# Reading substitutions at a minibinder interface with a glutaredoxin-like protein

The starting design is a 91-residue minibinder that rests against a glutaredoxin-like protein through its third and fourth helices and the loop between them. All structures and binding effects described here are computed predictions, not measurements.

Target sequence: MYTLSTCPWCKKSKSFFAEKNIPFEFIDYDKASEEEKQKIREVCSTYGEGIAFPFVIIGDDAVVGYNPQKYMKLLES

Starting design: MNNLSPAELRELIRYLDALMRVTRRARREGVSAVREVRRYMRENPTSLSLEEIHGFLKAAEKSEMSEEEKAEDMIDAFRLMKEMAERELAQ

Folding the sequences together gives this model.
Amino acid sequence: MYTLSTCPWCKKSKSFFAEKNIPFEFIDYDKASEEEKQKIREVCSTYGEGIAFPFVIIGDDAVVGYNPQKYMKLLES
Amino acid sequence: MNNLSPAELRELIRYLDALMRVTRRARREGVSAVREVRRYMRENPTSLSLEEIHGFLKAAEKSEMSEEEKAEDMIDAFRLMKEMAERELAQ
């Protein structure tokens, strides 16, 4: 999950996974080095997306924004 | 946003104050805060990189949230970004 430290819906997405005891990792883009930001933008482009916050990767799929219904659908497949 | 000069930090603080005002007005009028903030950004260009704000707004459009929740969260996010810039400026 790519996030901003100042983003309330990034916090909502983190709480979703934590409340369901689903392990997740995140990187705060606003605290990343420029080199790391470039790598993050490249990863996002492999999903056909520009950077957005939160950027949630589940398996081979990406979900932009706080969207619990999409998270659950991908987690159940 | 990191590695900004003091002049850039001051401009960012002023810009975020404007974005908060636009967001509060949109909430009062019952219109889309994301749309109104994007319009403001188009009409009021800056030399600052706004990549993080644009990415933030893109996700807001795709989020499972009411327009009122989006506006409230946008105000909080812009305020926190401003506070971070103020702390950086004070160093």

Binder helix 3 runs from target Tyr29 and Arg41 past Phe53, whose backbone hydrogen-bonds to that of binder Gly55. The following loop lies along target Tyr66 to Gln69, while helix 4 covers target Thr6, Pro8 and Trp9.

Each mutant is compared with the parent sequence, the best design so far. Substitutions always refer to the binder.

## 1. p.Glu51Gln

The substitution p.Glu51Gln is predicted to weaken binding greatly. In helix 3, Glu51 hydrogen-bonds to target Tyr29 and forms a salt bridge with target Arg41. The mutant cannot be placed reliably on the target. Glutamine keeps the shape but drops the charge, suggesting that the salt bridge matters.

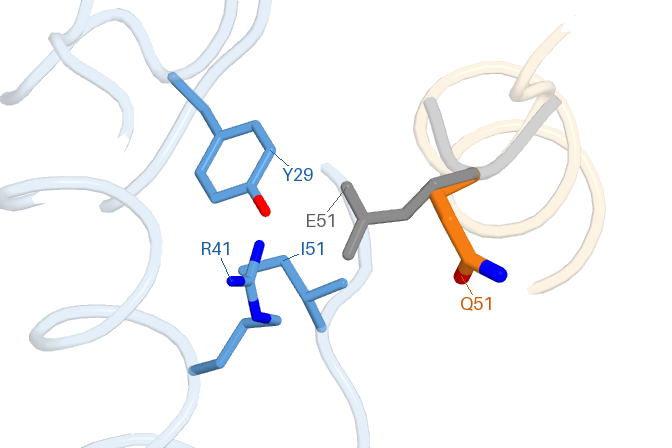
Binder p.Glu51Gln overlaid on the parent pose, with the old side chain gray, the new one orange, and target Tyr29, Arg41 and Ile51 blue. The close-ups each come from a single predicted structure, whose polar contacts are dashed; only those that persist from model to model count as bonds in the text.

## 2. p.Glu51Arg + p.Asp73Pro

Combining p.Glu51Arg + p.Asp73Pro gives a large predicted loss, with no dependable binding geometry. Arginine would bring a like charge toward target Arg41. Proline removes Asp73's salt bridge to target Lys12 and may distort helix 4. Either could be responsible.

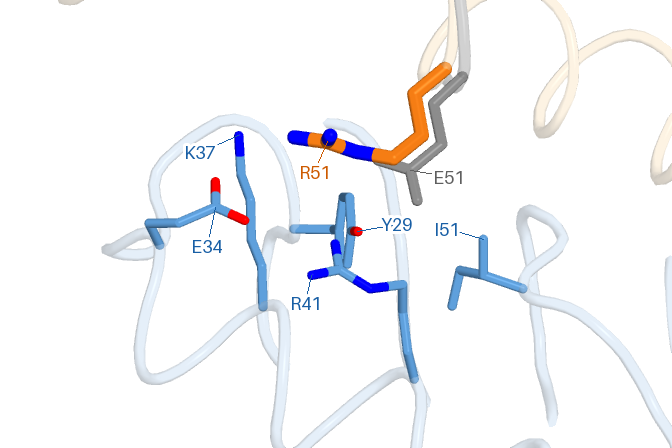
Binder p.Glu51Arg overlaid on the parent pose, near target Tyr29, Lys37 and Arg41.

## 3. p.Ala59Arg + p.Asp73Ile

Binding is predicted to weaken sharply with p.Ala59Arg + p.Asp73Ile. Ala59 in helix 3 sits against target Phe53, where arginine probably lacks room, and isoleucine cannot replace Asp73's pairing with target Lys12. The new contacts are too uncertain to read.

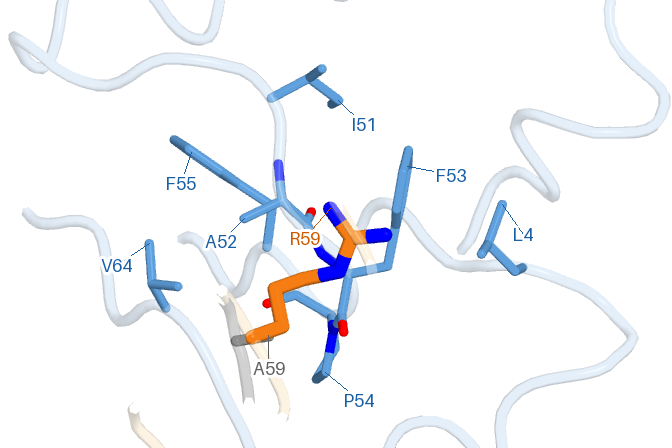
Binder p.Ala59Arg overlaid on the parent pose, near target Ala52, Phe53 and Val64.

## 4. p.Ala59Tyr + p.Met81Thr

A large predicted loss follows p.Ala59Tyr + p.Met81Thr, leaving the binder's placement unresolved. Tyrosine may crowd target Phe53, while threonine in helix 4 may fall short of target Thr6, which Met81 reaches.

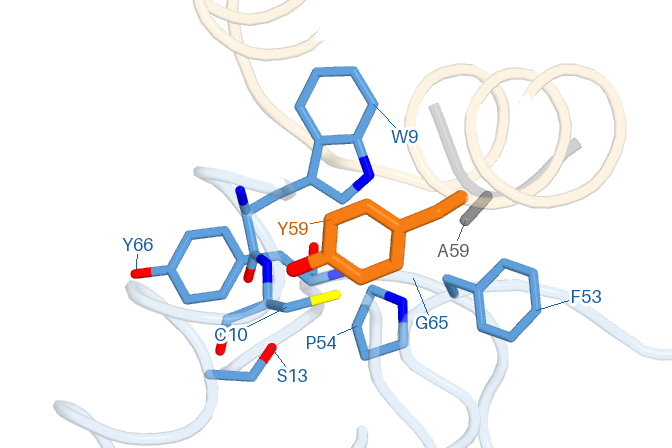
Binder p.Ala59Tyr overlaid on the parent pose, near target Trp9, Phe53 and Tyr66.

## 5. p.Phe56Leu + p.Lys62Gln

The pair p.Phe56Leu + p.Lys62Gln is predicted to weaken binding substantially. In helix 3, Phe56 lies against target Leu4, Cys7 and Trp9, and Lys62 pairs with target Glu49. Leucine preserves hydrophobic character, whereas glutamine gives up the charge. With both changed and no trustworthy model of the complex, the cause stays open.

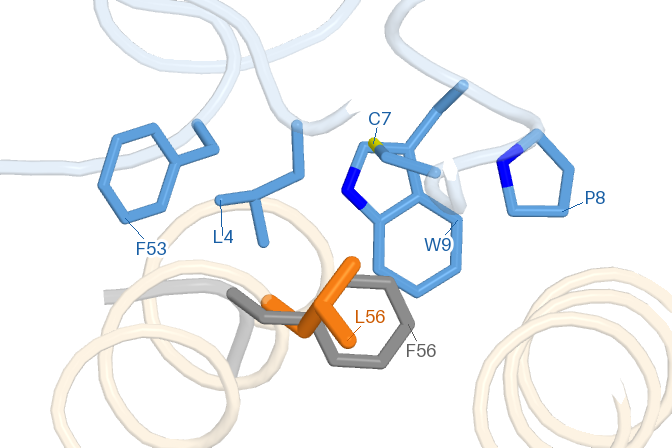
Binder p.Phe56Leu overlaid on the parent pose, near target Leu4, Cys7 and Trp9.

## 6. p.Glu52Lys + p.Glu64Asp

For p.Glu52Lys + p.Glu64Asp, the predicted loss is large, and no reliable arrangement emerges. Glu52 in helix 3 forms a salt bridge with target Lys37, so lysine could turn attraction into repulsion. In the loop, the shorter aspartate may miss Glu64's hydrogen bond to target Gln69.

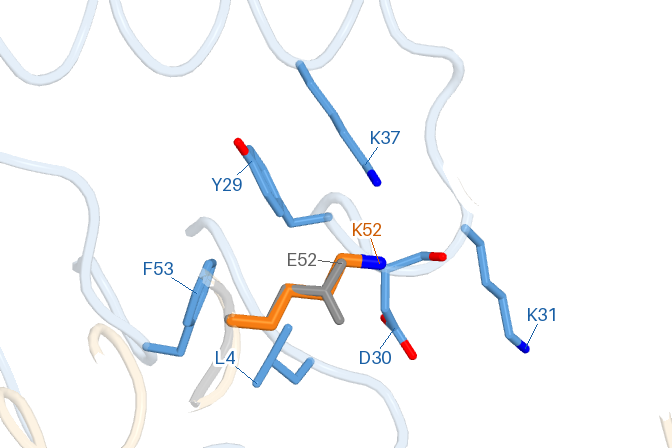
Binder p.Glu52Lys overlaid on the parent pose, near target Tyr29, Asp30 and Lys37.

## 7. p.Met1Leu + p.Ala77Gln

Together, p.Met1Leu + p.Ala77Gln are predicted to weaken binding. The N-terminal Met1 only grazes target Asp30, and Ala77 in helix 4 rests on target Pro8. The mutant's position is uncertain, and these modest contacts do not explain the loss.

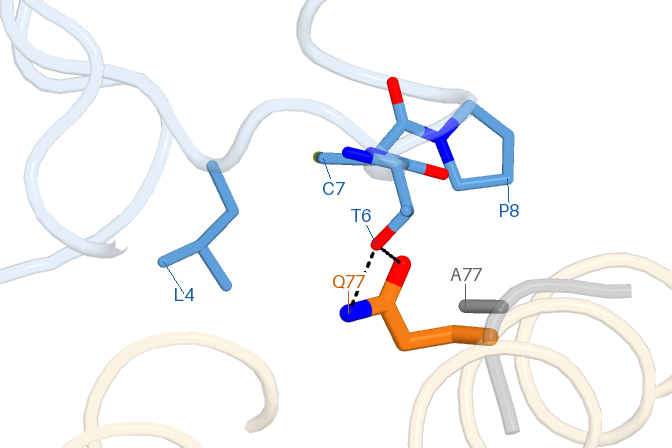
Binder p.Ala77Gln with target Thr6, Cys7 and Pro8.

## 8. p.Ala59Gly

The substitution p.Ala59Gly is predicted to strengthen binding greatly. Where alanine presses on target Phe53, glycine only brushes target Trp9, Phe53, Val64 and Gly65. The gain comes even though Lys62 loses its salt bridge to target Glu49 and Met84 leaves target Thr6.

Glycine usually costs helix stability, so the likely explanation is space: even a methyl group may keep helix 3 from seating comfortably. This also fits the losses in the mutants carrying arginine or tyrosine here. Gly59 enters the parent sequence.

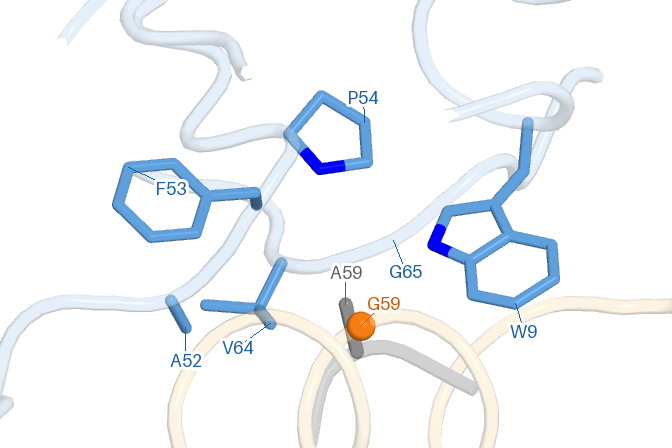
Binder p.Ala59Gly with target Trp9, Phe53, Val64 and Gly65.

## 9. p.Ala60Tyr

On its own, p.Ala60Tyr brings a large predicted loss. Ala60 in helix 3 contacts target Trp9, but the tyrosine mutant has no well-defined placement. A broad, rigid ring probably fits poorly beside the tryptophan.

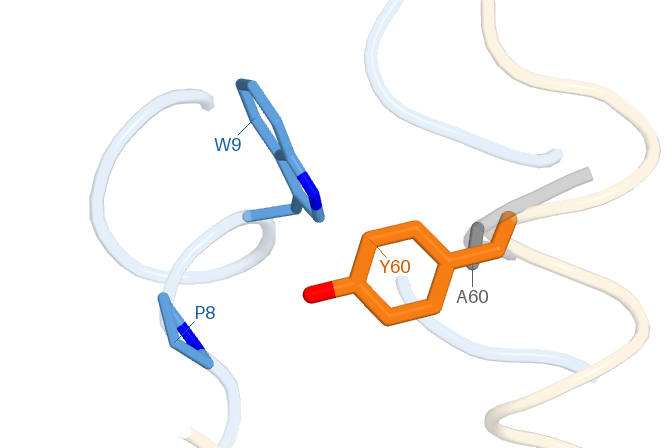
Binder p.Ala60Tyr with target Pro8 and Trp9.

## 10. p.Ala60Phe + p.Lys62Trp

With p.Ala60Phe + p.Lys62Trp, binding is predicted to weaken severely. Aromatic rings replace side chains lying against target Trp9 and Val64, and the complex becomes uncertain. This is consistent with a ring crowding position 60, although Trp62 may contribute.

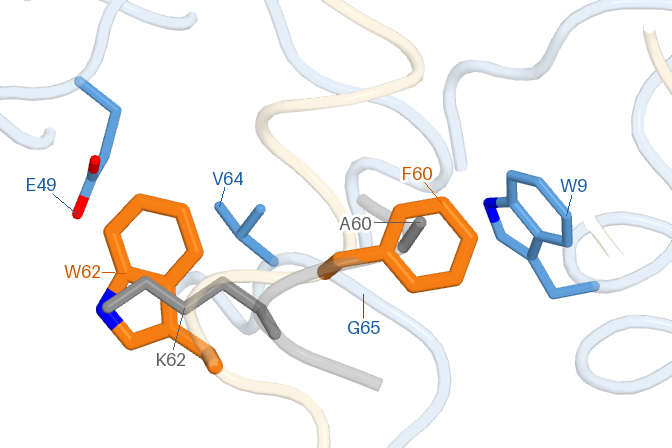
Binder p.Ala60Phe + p.Lys62Trp with target Trp9, Glu49 and Val64.

## 11. p.Met1Ser + p.Glu72Arg

Combining p.Met1Ser + p.Glu72Arg gives a predicted gain. Residue 1 trades a glancing contact with target Lys37 for one with target Asp30, and residue 72 in helix 4 has no persistent partner on the target before or after. The contacts do not explain the gain. Both substitutions join the parent sequence.

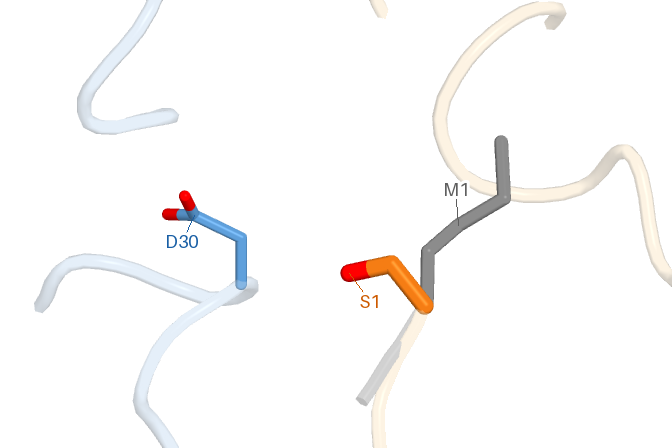
Binder p.Met1Ser with target Asp30.

## 12. p.Phe56Leu + p.Ala60Leu

The pair p.Phe56Leu + p.Ala60Leu is predicted to strengthen binding. Leu56 keeps the contacts with target Leu4, Cys7 and Trp9, and Leu60 stays against that tryptophan. Elsewhere, Lys62 gains a backbone hydrogen bond to target Asn67, and Met84 returns to target Thr6. Ala77 shifts from target Pro8 to Trp9, as Met74 loosens from that ring.

Shrinking one side chain while enlarging another a helical turn away may distribute hydrophobic bulk better, though neither can be credited alone. Both are carried forward. Leucine's acceptance at 56 also suggests that mutant 5's loss reflects Gln62 or its different parent sequence.

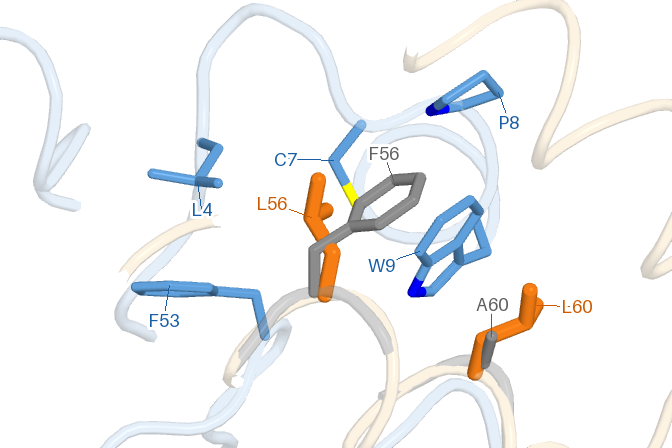
Binder p.Phe56Leu + p.Ala60Leu with target Leu4, Cys7 and Trp9.

## 13. p.Met65Leu + p.Ala77Glu

Predicted binding is about unchanged by p.Met65Leu + p.Ala77Glu. Glu77 adds hydrogen bonds to target Thr6 and the Cys7 backbone, but loop residue 65 loses target Trp9, Met81 leaves target Thr6, and Lys62 drops its bond to target Asn67. These changes may cancel, and the parent sequence stays.

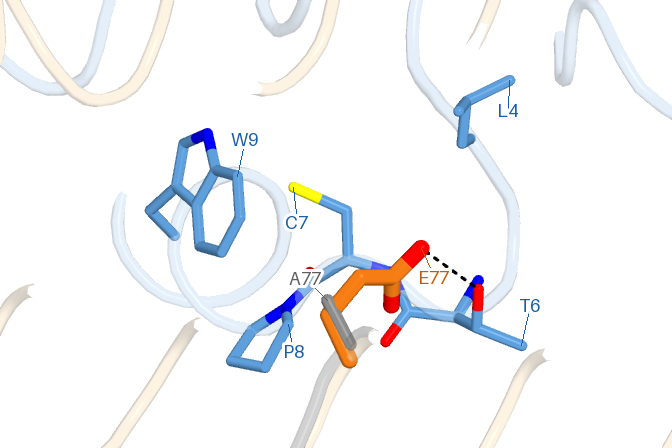
Binder p.Ala77Glu with target Thr6, Cys7, Pro8 and Trp9.

## 14. p.Leu60Ala + p.Glu64Phe

The mutant p.Leu60Ala + p.Glu64Phe shows no clear predicted gain or loss and is not kept. Ala60 still meets target Trp9, now joined by Met74. Phe64 gives up target Pro68 and Gln69 but retains the backbone hydrogen bond with target Tyr66, which may matter more than the glutamate side chain.

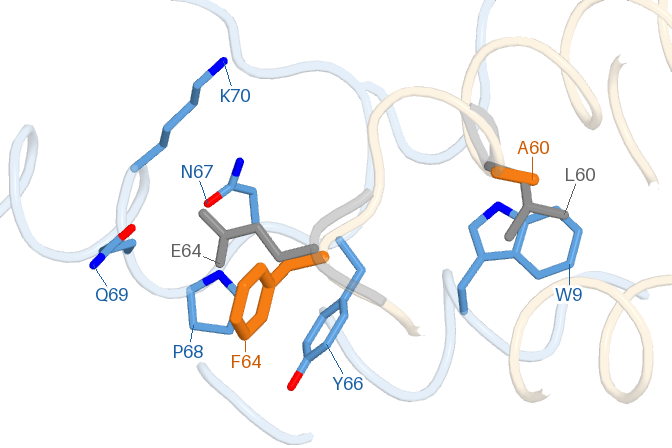
Binder p.Leu60Ala + p.Glu64Phe with target Trp9, Tyr66, Asn67 and Gln69.

## 15. p.Met84Glu + p.Glu86Leu

With p.Met84Glu + p.Glu86Leu, both in helix 4, predicted binding holds level. Residue 84 exchanges packing against target Thr6 for a salt bridge to target Lys31, apparently an even trade. Residue 86 makes no lasting target contact in either form. Neither substitution is retained.

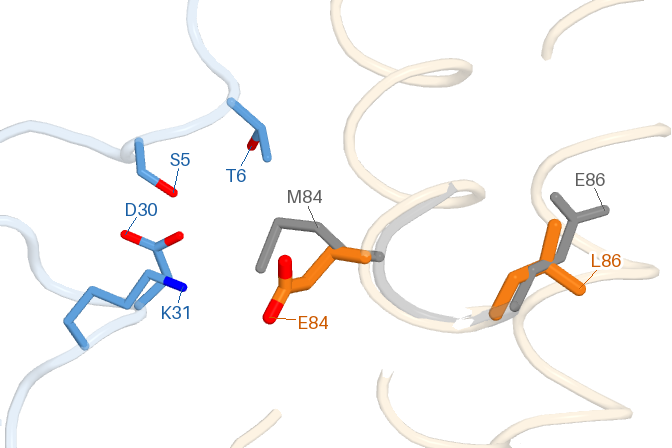
Binder p.Met84Glu + p.Glu86Leu with target Thr6, Asp30 and Lys31.

## 16. p.Gly59Leu + p.Ser63Tyr

Introducing p.Gly59Leu + p.Ser63Tyr causes a large predicted loss, without a credible bound arrangement. Leucine restores bulk where glycine seems to relieve crowding. Tyrosine may also disrupt the hydrogen bond from loop residue Ser63 to the backbone of target Tyr66.

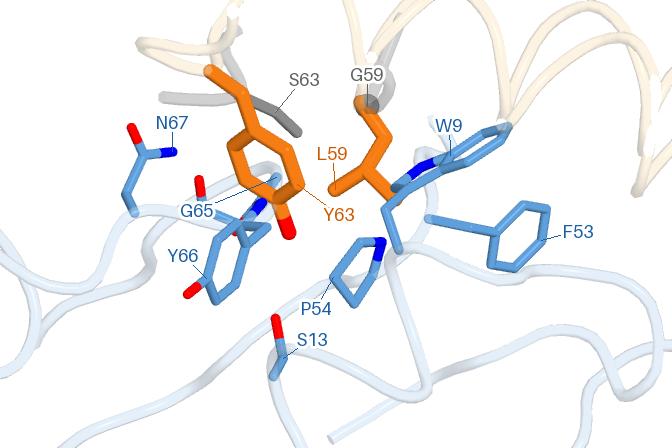
Binder p.Gly59Leu + p.Ser63Tyr overlaid on the parent pose, near target Trp9, Phe53 and Tyr66.

## 17. p.Glu64Arg

The substitution p.Glu64Arg is predicted to weaken binding greatly. Glu64 lies along target Tyr66 to Gln69, while arginine's contacts cannot be assigned. Since mutant 14 tolerates phenylalanine here, losing glutamate seems an insufficient explanation. A positive charge near target Lys70 may be the problem.

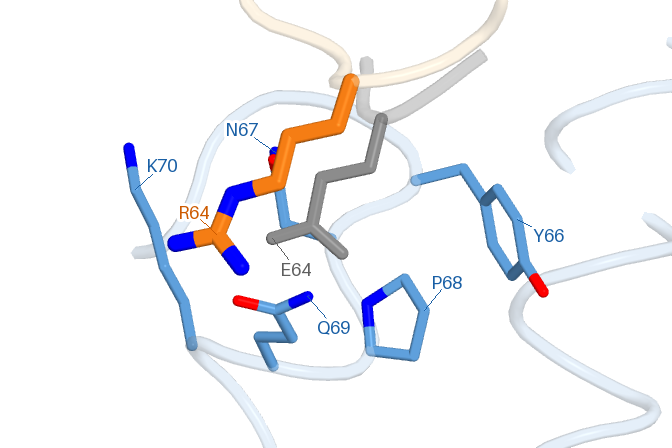
Binder p.Glu64Arg overlaid on the parent pose, near target Tyr66, Gln69 and Lys70.

## 18. p.Leu60Ala + p.Met84Glu

Together, p.Leu60Ala + p.Met84Glu leave predicted binding much the same. Glu84 pairs with target Lys31, but nearby target Asp30 may offset the attraction. Ala60 keeps its contact with target Trp9, and Met74 replaces Ala77 against that ring, perhaps compensating for the smaller side chain. The parent sequence stands.

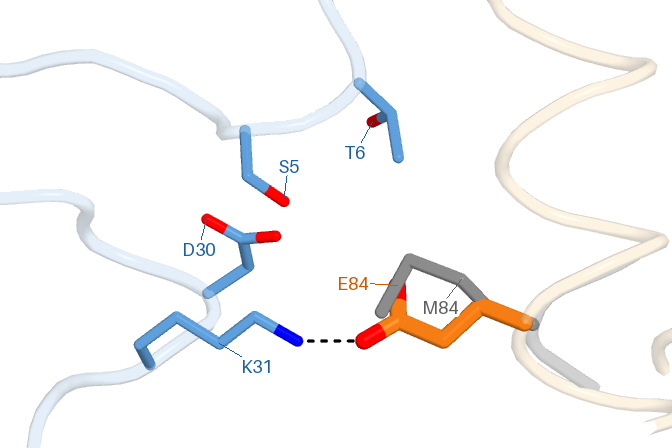
Binder p.Met84Glu with target Thr6, Asp30 and Lys31.

## 19. p.Met74Ile + p.Met84Ser

The predicted effect of p.Met74Ile + p.Met84Ser is roughly neutral. In helix 4, Ile74 sits more firmly on target Trp9 than methionine does, while Ser84 loses target Thr6. Glu51 gains contact with target Ile51, and Lys62 loses its bond to target Asn67. The exchanges appear to balance, and neither substitution is kept.

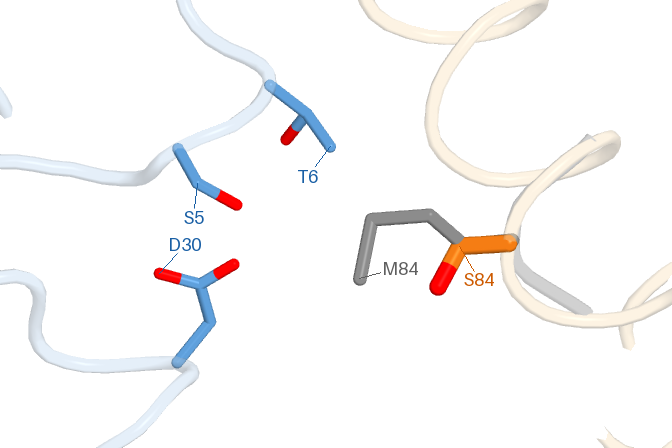
Binder p.Met84Ser with target Ser5, Thr6 and Asp30.

## What this target wants from a binder

The best design is mutant 12, which carries p.Met1Ser + p.Phe56Leu + p.Ala59Gly + p.Ala60Leu + p.Glu72Arg and shows a large predicted gain over the start.

Final design: SNNLSPAELRELIRYLDALMRVTRRARREGVSAVREVRRYMRENPTSLSLEEIHGLLKGLEKSEMSEEEKARDMIDAFRLMKEMAERELAQ

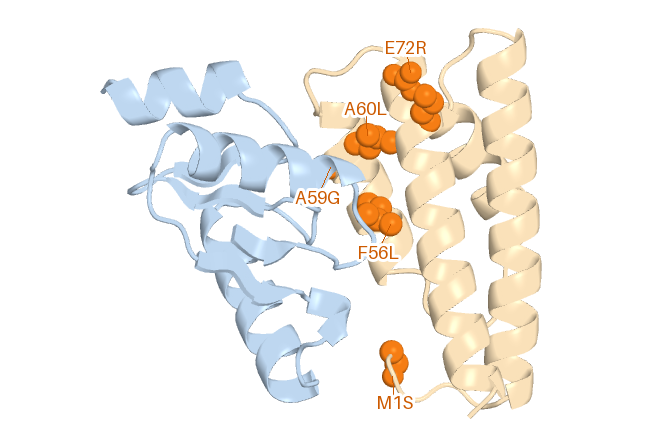
The final complex, with the target pale blue, the binder pale orange, and side chains that differ from the start as orange spheres.

The predictions favor a closely seated helix 3, with Gly55 bonded to the backbone of target Phe53 and glycine at 59, the only gain traced to a single substitution. They also favor acidic residues opposite the target's positive charges: Glu51 at target Arg41, Glu52 at target Lys37 and Asp73 at target Lys12. Of these, only Glu51 is tested alone.

Around target Trp9, the favored side chains are hydrophobic and of moderate size: leucine at 56, leucine or alanine at 60, and methionine at 65. In the loop, Ser63 and the backbone of residue 64 hydrogen-bond to target Tyr66. Leu80 and Met81 cover target Thr6, while position 84 appears permissive.

The predictions argue against bulk at 59, aromatic rings at 60, arginine at 64 and removal of the negative charge at 51. Adding a hydrogen bond or salt bridge need not bring a predicted gain when other contacts are given up in exchange.